# Side-chain swaps in a minibinder against a Paenibacillus mRNA interferase

The surface covered by this 67-residue minibinder comprises a loop of mixed charged and hydrophobic residues, the neighbouring strands, part of a helix and the basic C-terminal tail of a Paenibacillus mRNA interferase. All structures and binding effects described here are computed, not measured.

Target sequence: MIKRGGLFMINYGDGEGSEQQGYRPGLVIQNDVGNEFSPTVIVVAITDGEDKRLMPTHFPIGIKEGMRKPSVVMFEQIRTIDKTRLDYQFGSLTPEILKQMEHPLMISLGLKAAPKPRRKTVTK

Starting binder sequence: GYEIDFESEEDFEDFYSILNATLTFFGERLLVAYEEYAGKDEKKLERKAERTIKRARESIEELILSY

Predicted complex (target, then binder):
Amino acid sequence: MIKRGGLFMINYGDGEGSEQQGYRPGLVIQNDVGNEFSPTVIVVAITDGEDKRLMPTHFPIGIKEGMRKPSVVMFEQIRTIDKTRLDYQFGSLTPEILKQMEHPLMISLGLKAAPKPRRKTVTK
Amino acid sequence: GYEIDFESEEDFEDFYSILNATLTFFGERLLVAYEEYAGKDEKKLERKAERTIKRARESIEELILSY
């Protein structure tokens, strides 16, 4: 059963240039009507978080979410793929985490202007 | 420091949740580096830790500026 928030191993195959390639984890973000009735699914690539800084279009997930190691959901890498490219599910994100991911998703899609950094003081 | 003015409690809660996830992520990166190199290559451990801290600072700043 494919549901929004599912974490799957995905056979991306051989991509071009900087496209996500190979056999890699991904996150299903398609709505569940589409997940039930469409031959395709909309997914977001997940990559190893080693040495990465987090871009505004990124969301970090880790062992609590079902990853073997610290990982990054990359909302700049959204793809529509055939459902047959989904291999097996190894986890599922909670509705709370899916809500939090709306911020990087909206930024990636140009649906959110970044507010000025003058709202609430955060000192490091 | 930075100043962020949230329009609602929901926006603040979302920021805080993402900030916590970010800190957890970099904490886990430090633990991975420690397990891999401590007692084996202390110089590489130091470099990885310094880079991880740098990435954490950069990431938190980007997060703040995105709100």

Each mutant is built from, and compared with, the parent sequence, meaning the best design up to that point. Swaps are always in the binder, and target residues are marked as such.

## D5E

D5, in the binder's N-terminal loop, only grazes target R118 and K120. Benchmarked against the parent sequence, the D5E mutant ranks about equally for predicted binding and is not kept. The longer glutamate rests against target R119 and K120, but binder E3 and I4 lose tail contacts, which may offset the gain.

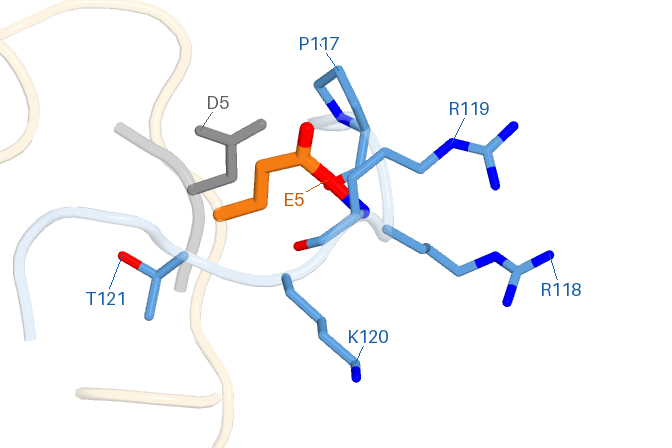
D5E near target R118, R119 and K120, with the old side chain gray, the new one orange and target residues blue. Each close-up shows one of several predicted models, with close polar atoms joined by dashes; the text goes by what most predictions agree on, which may be fewer bonds.

## I4Q and Y67V

Loop residue I4 lies against target K120 and V122 and shares a backbone hydrogen bond with the former, while C-terminal Y67 leans on target H103. The predicted affinity conferred by the pair trails that of the parent sequence. No reliable pose emerges. Lost hydrophobic or aromatic surface is a plausible cause, but neither swap can be singled out.

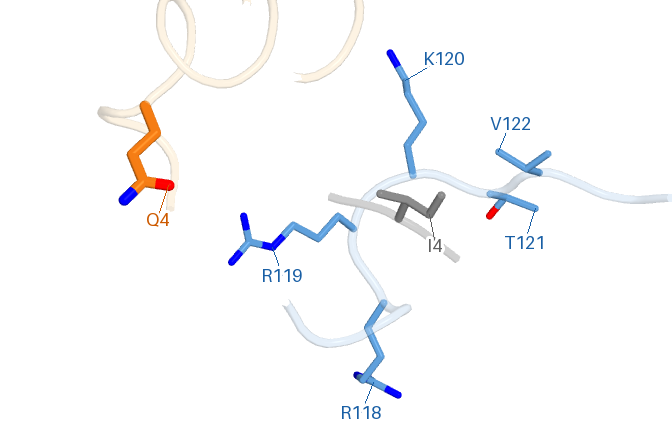
I4Q, with the mutant laid onto the earlier design's pose, near target K120 and V122.

## R29Q

R29, in helix 1, contacts target G49, E50 and P70. The binder with R29Q roughly matches the parent sequence in modelled binding, so arginine stays. Glutamine still touches target P70 and hydrogen-bonds to the backbone of target G49, suggesting that a neutral polar side chain can serve here.

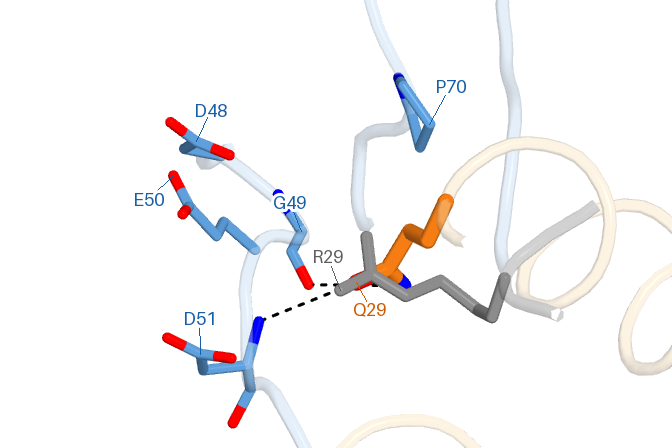
R29Q beside target G49, E50 and P70.

## Y2Q and S59W

Loop residue Y2 pairs its backbone with that of target V122. S59, in helix 2, sits against target L54 and hydrogen-bonds to its backbone. Bearing both swaps, the binder is predicted to bind far less strongly, and it cannot be placed with confidence. Tryptophan probably overfills the space occupied by serine, although its effect is not separated from that of Y2Q.

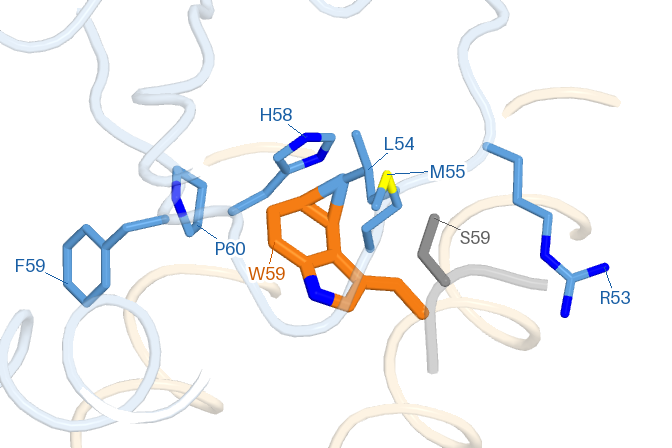
S59W among target R53, L54, M55 and F59.

## E10K and R51E

E10 in helix 1 and R51 in helix 2 form salt bridges with target K99 and D51, respectively. Set against the parent sequence, this mutant ranks about level for computed binding and is not adopted. Both bridges give way to like-charge pairings. Meanwhile, binder E62 gains a bridge to target R53 and binder R29 a hydrogen bond to the backbone of target D48, perhaps in compensation.

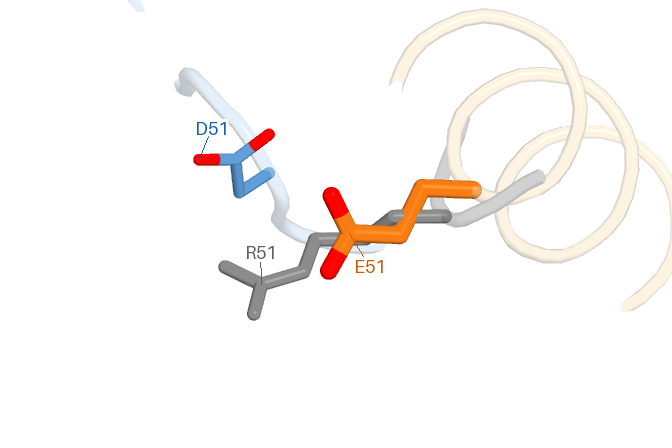
R51E next to target D51.

## R55D

R55, in helix 2, lies along target D51, K52 and R53 and hydrogen-bonds to the backbone of the first. The predicted affinity conferred by R55D exceeds that of the parent sequence, and the swap is carried forward. Aspartate hydrogen-bonds to the backbone of target K52 and stays against target R53, which gains salt bridges to binder E58 and E62. An acid probably suits these two basic target residues better than another positive charge does. Binder E3 and I4 give up some tail contacts.

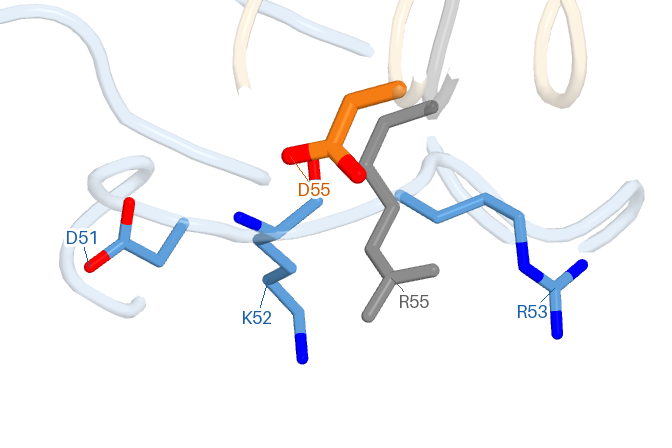
R55D alongside target D51, K52 and R53.

## F6L

F6, in the N-terminal loop, has no persistent contact with the target. The binder with F6L is expected to bind about as well as the parent sequence, which is retained. Leucine finds no lasting partner either, consistent with a position outside the interface.

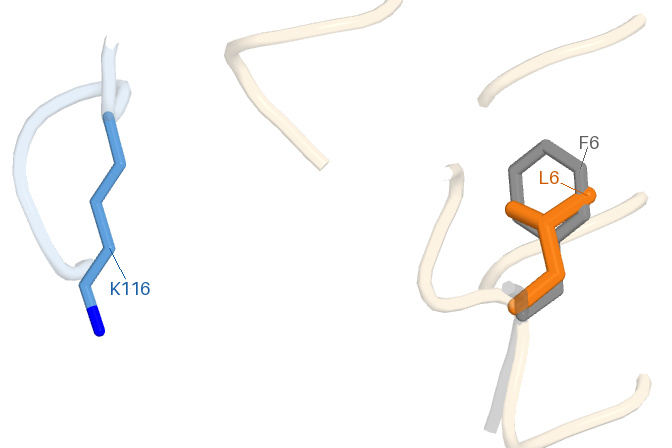
F6L shown with target K116.

## R29S and L65D

In the current parent sequence, R29 hydrogen-bonds to the backbones of target G49 and K52 and touches target D51 and P70. L65, in helix 2, merely brushes target R118. With these swaps, the binder is modelled to bind less strongly. S29 scarcely reaches target P70, and D65 only skims target P115. Serine seems too short to replace the arginine's hydrogen bonds, though L65D may also contribute.

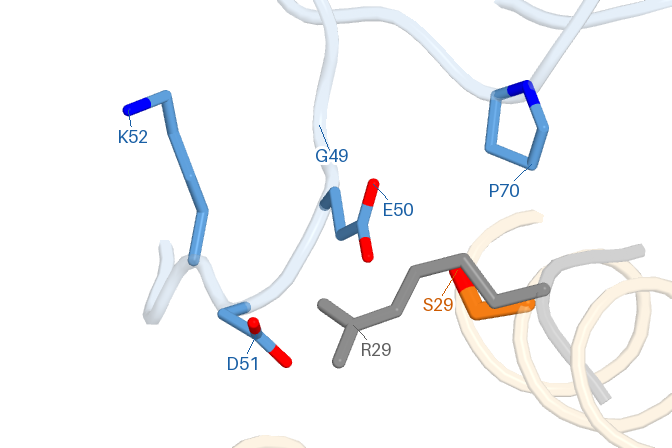
R29S near target G49, K52 and P70.

## K48Y

K48, in helix 2, forms salt bridges with target E50 and D51. Compared with the parent sequence, the K48Y mutant ranks lower for predicted binding. Tyrosine rests on target E50 but makes neither bridge, and the bridge from binder E62 to target R53 also disappears. This acidic stretch of the target loop appears to favor a positive partner.

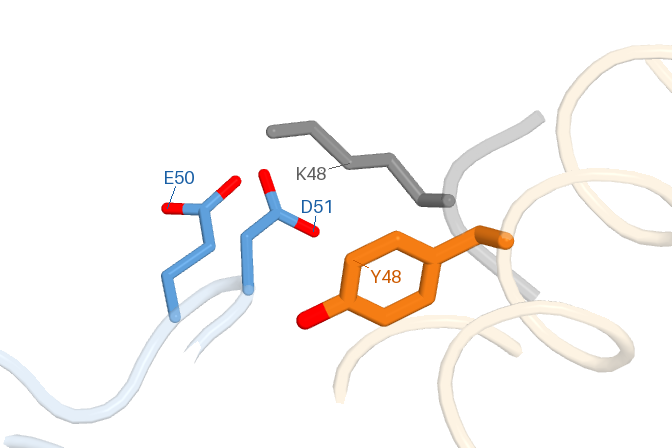
K48Y opposite target E50 and D51.

## D5E, revisited

D5 has no stable target contact in the current parent sequence. The computed affinity conferred by D5E about equals that of the parent sequence, and aspartate remains. Glutamate now reaches target R118, but contact with a probably flexible tail seems to add little.

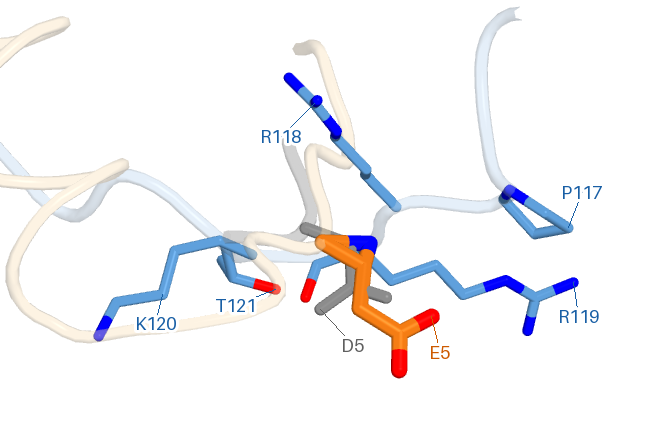
D5E beside target P117, R118 and R119.

## F26L

F26, in helix 1, presses against target L54. The binder with F26L underperforms the parent sequence in predicted binding. Leucine keeps no regular contact with the target, suggesting that the larger aromatic ring is needed to reach and cover this hydrophobic residue.

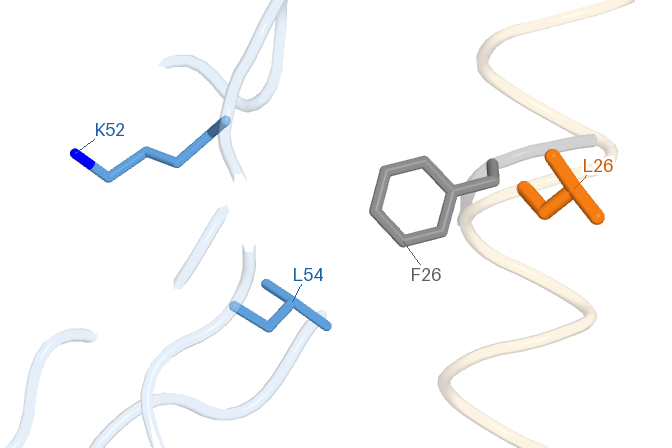
F26L near target K52 and L54.

## E7Y and S17Q

Loop residue E7 lacks a consistent target partner, while S17 in helix 1 touches target Q100. Carrying both swaps, the binder is predicted to bind with essentially unchanged strength, and neither is kept. Y7 lies against target R118 and Q17 still meets target Q100, so the added bulk appears tolerated without net benefit.

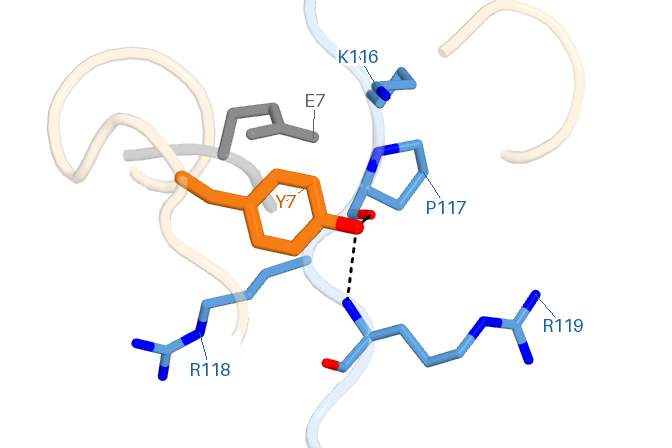
E7Y with target K116, P117, R118 and R119.

## Y2E

Y2, near the N terminus, makes no sustained target contact in the current parent sequence. Benchmarked against that sequence, the Y2E mutant ranks about equally for modelled binding and is set aside. Glutamate also fails to engage the tail despite its complementary charge. The bridge from binder E62 to target R53 lapses without evident cost.

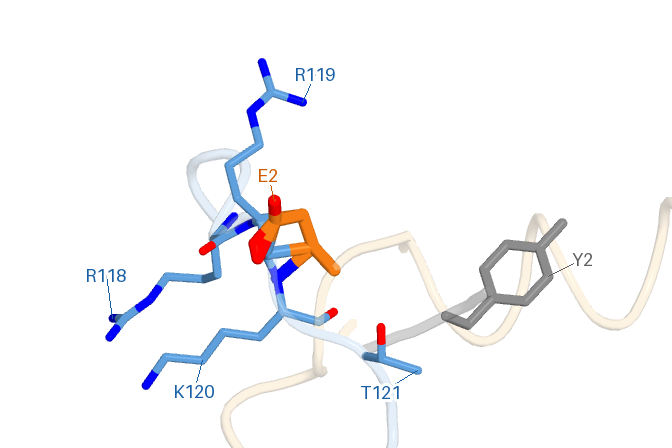
Y2E, with the old binder laid onto the new pose, near target R118 through T121.

## Y67F

Y67 leans on target H103, and its backbone hydrogen-bonds to target K116. The expected affinity with Y67F surpasses that of the parent sequence, and this mutant takes its place. Phenylalanine stays on target H103, the backbone bond shifts to target R118, and binder E62 loses its bridge to target R53. The contacts do not clearly explain the gain, though the site may prefer a less polar ring.

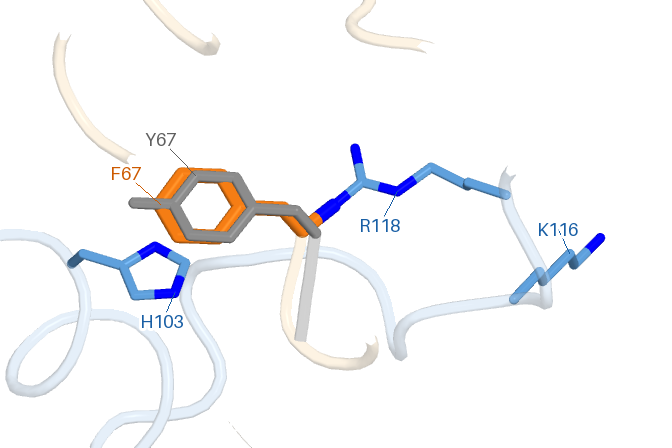
Y67F beside target H103, K116 and R118.

## T22Q and E62L

T22 in helix 1 touches target L54, and E62 in helix 2 touches target P56. The binder with both swaps is predicted to outbind the parent sequence, and both are carried forward. Q22 spans target L54 and P60, while L62 nestles against target R53, M55 and P56. Broader packing around the loop's hydrophobic segment is a likely reason, but the credit cannot be divided between the swaps.

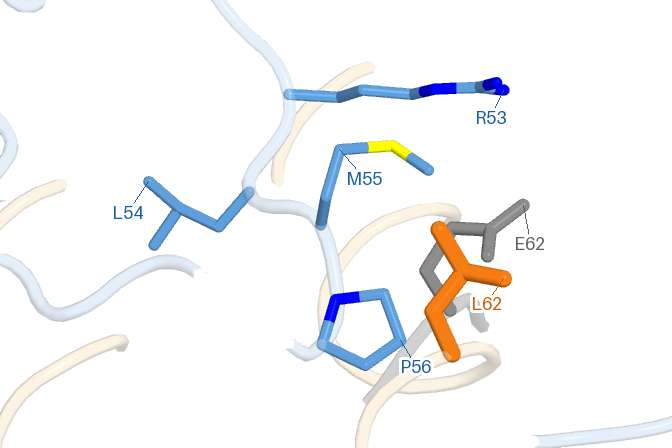
E62L alongside target R53, L54, M55 and P56.

## D14T

D14, in helix 1, forms a salt bridge with target K99. Bearing D14T, the binder has about the same computed binding strength, and the parent sequence stands. Threonine makes only glancing contact with target Q100 and H103. The bridge seems dispensable, perhaps because binder E10 can pair with the same lysine.

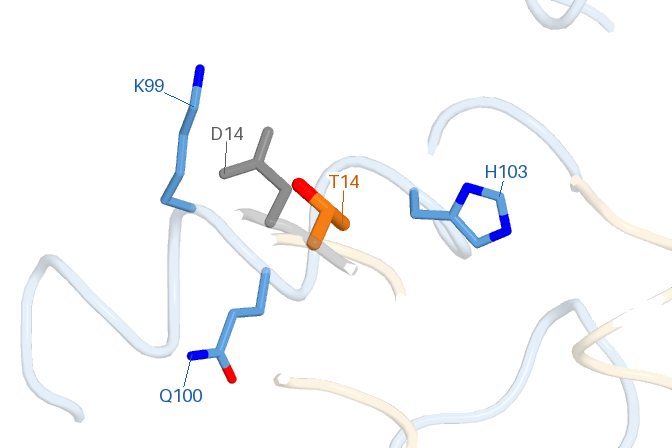
D14T near target K99, Q100 and H103.

## The resulting design and the target's preferences

The best design carries T22Q, R55D, E62L and Y67F. It ranks far above the starting binder for predicted binding, and its interface is modelled with confidence.

Final binder sequence: GYEIDFESEEDFEDFYSILNAQLTFFGERLLVAYEEYAGKDEKKLERKAERTIKDARESIELLILSF

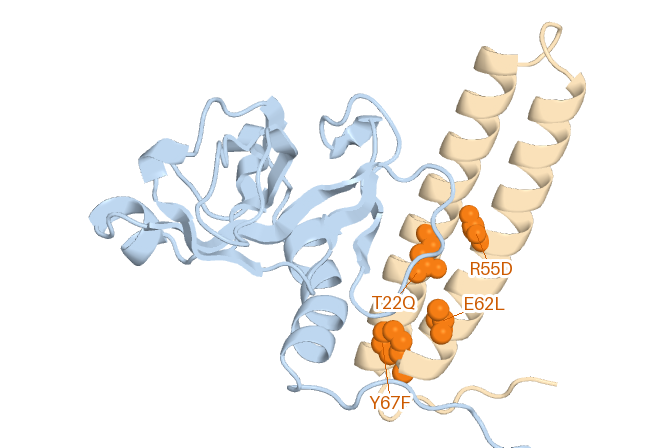
The whole final complex, with the target pale blue, the binder pale orange and side chains that differ from the start as orange spheres.

The predictions favor a binder that surrounds target L54 and its neighbours. Binder F25, never varied, spreads across that residue and target P60, P70 and V72, and phenylalanine is preferred to leucine at position 26. Q22 and L62 together extend this packing. Along the target loop, the favored charges follow the local sequence: lysine at binder position 48 faces target E50 and D51, and aspartate at 55 faces target K52 and R53. Position 29 appears to suit a long polar side chain that reaches the target backbone, 59 a small hydrogen-bonding one, and 67 a phenylalanine against target H103.

The predictions argue against shrinking binder F26, trading K48 for a neutral aromatic, or keeping arginine at 55. Less certainly, since the evidence comes from paired swaps, they disfavor a bulky residue at 59 and short ones at 29 or 67. None of the swaps tried in the binder's N-terminal loop or opposite target K99 and Q100 yields a mutant with better predicted binding.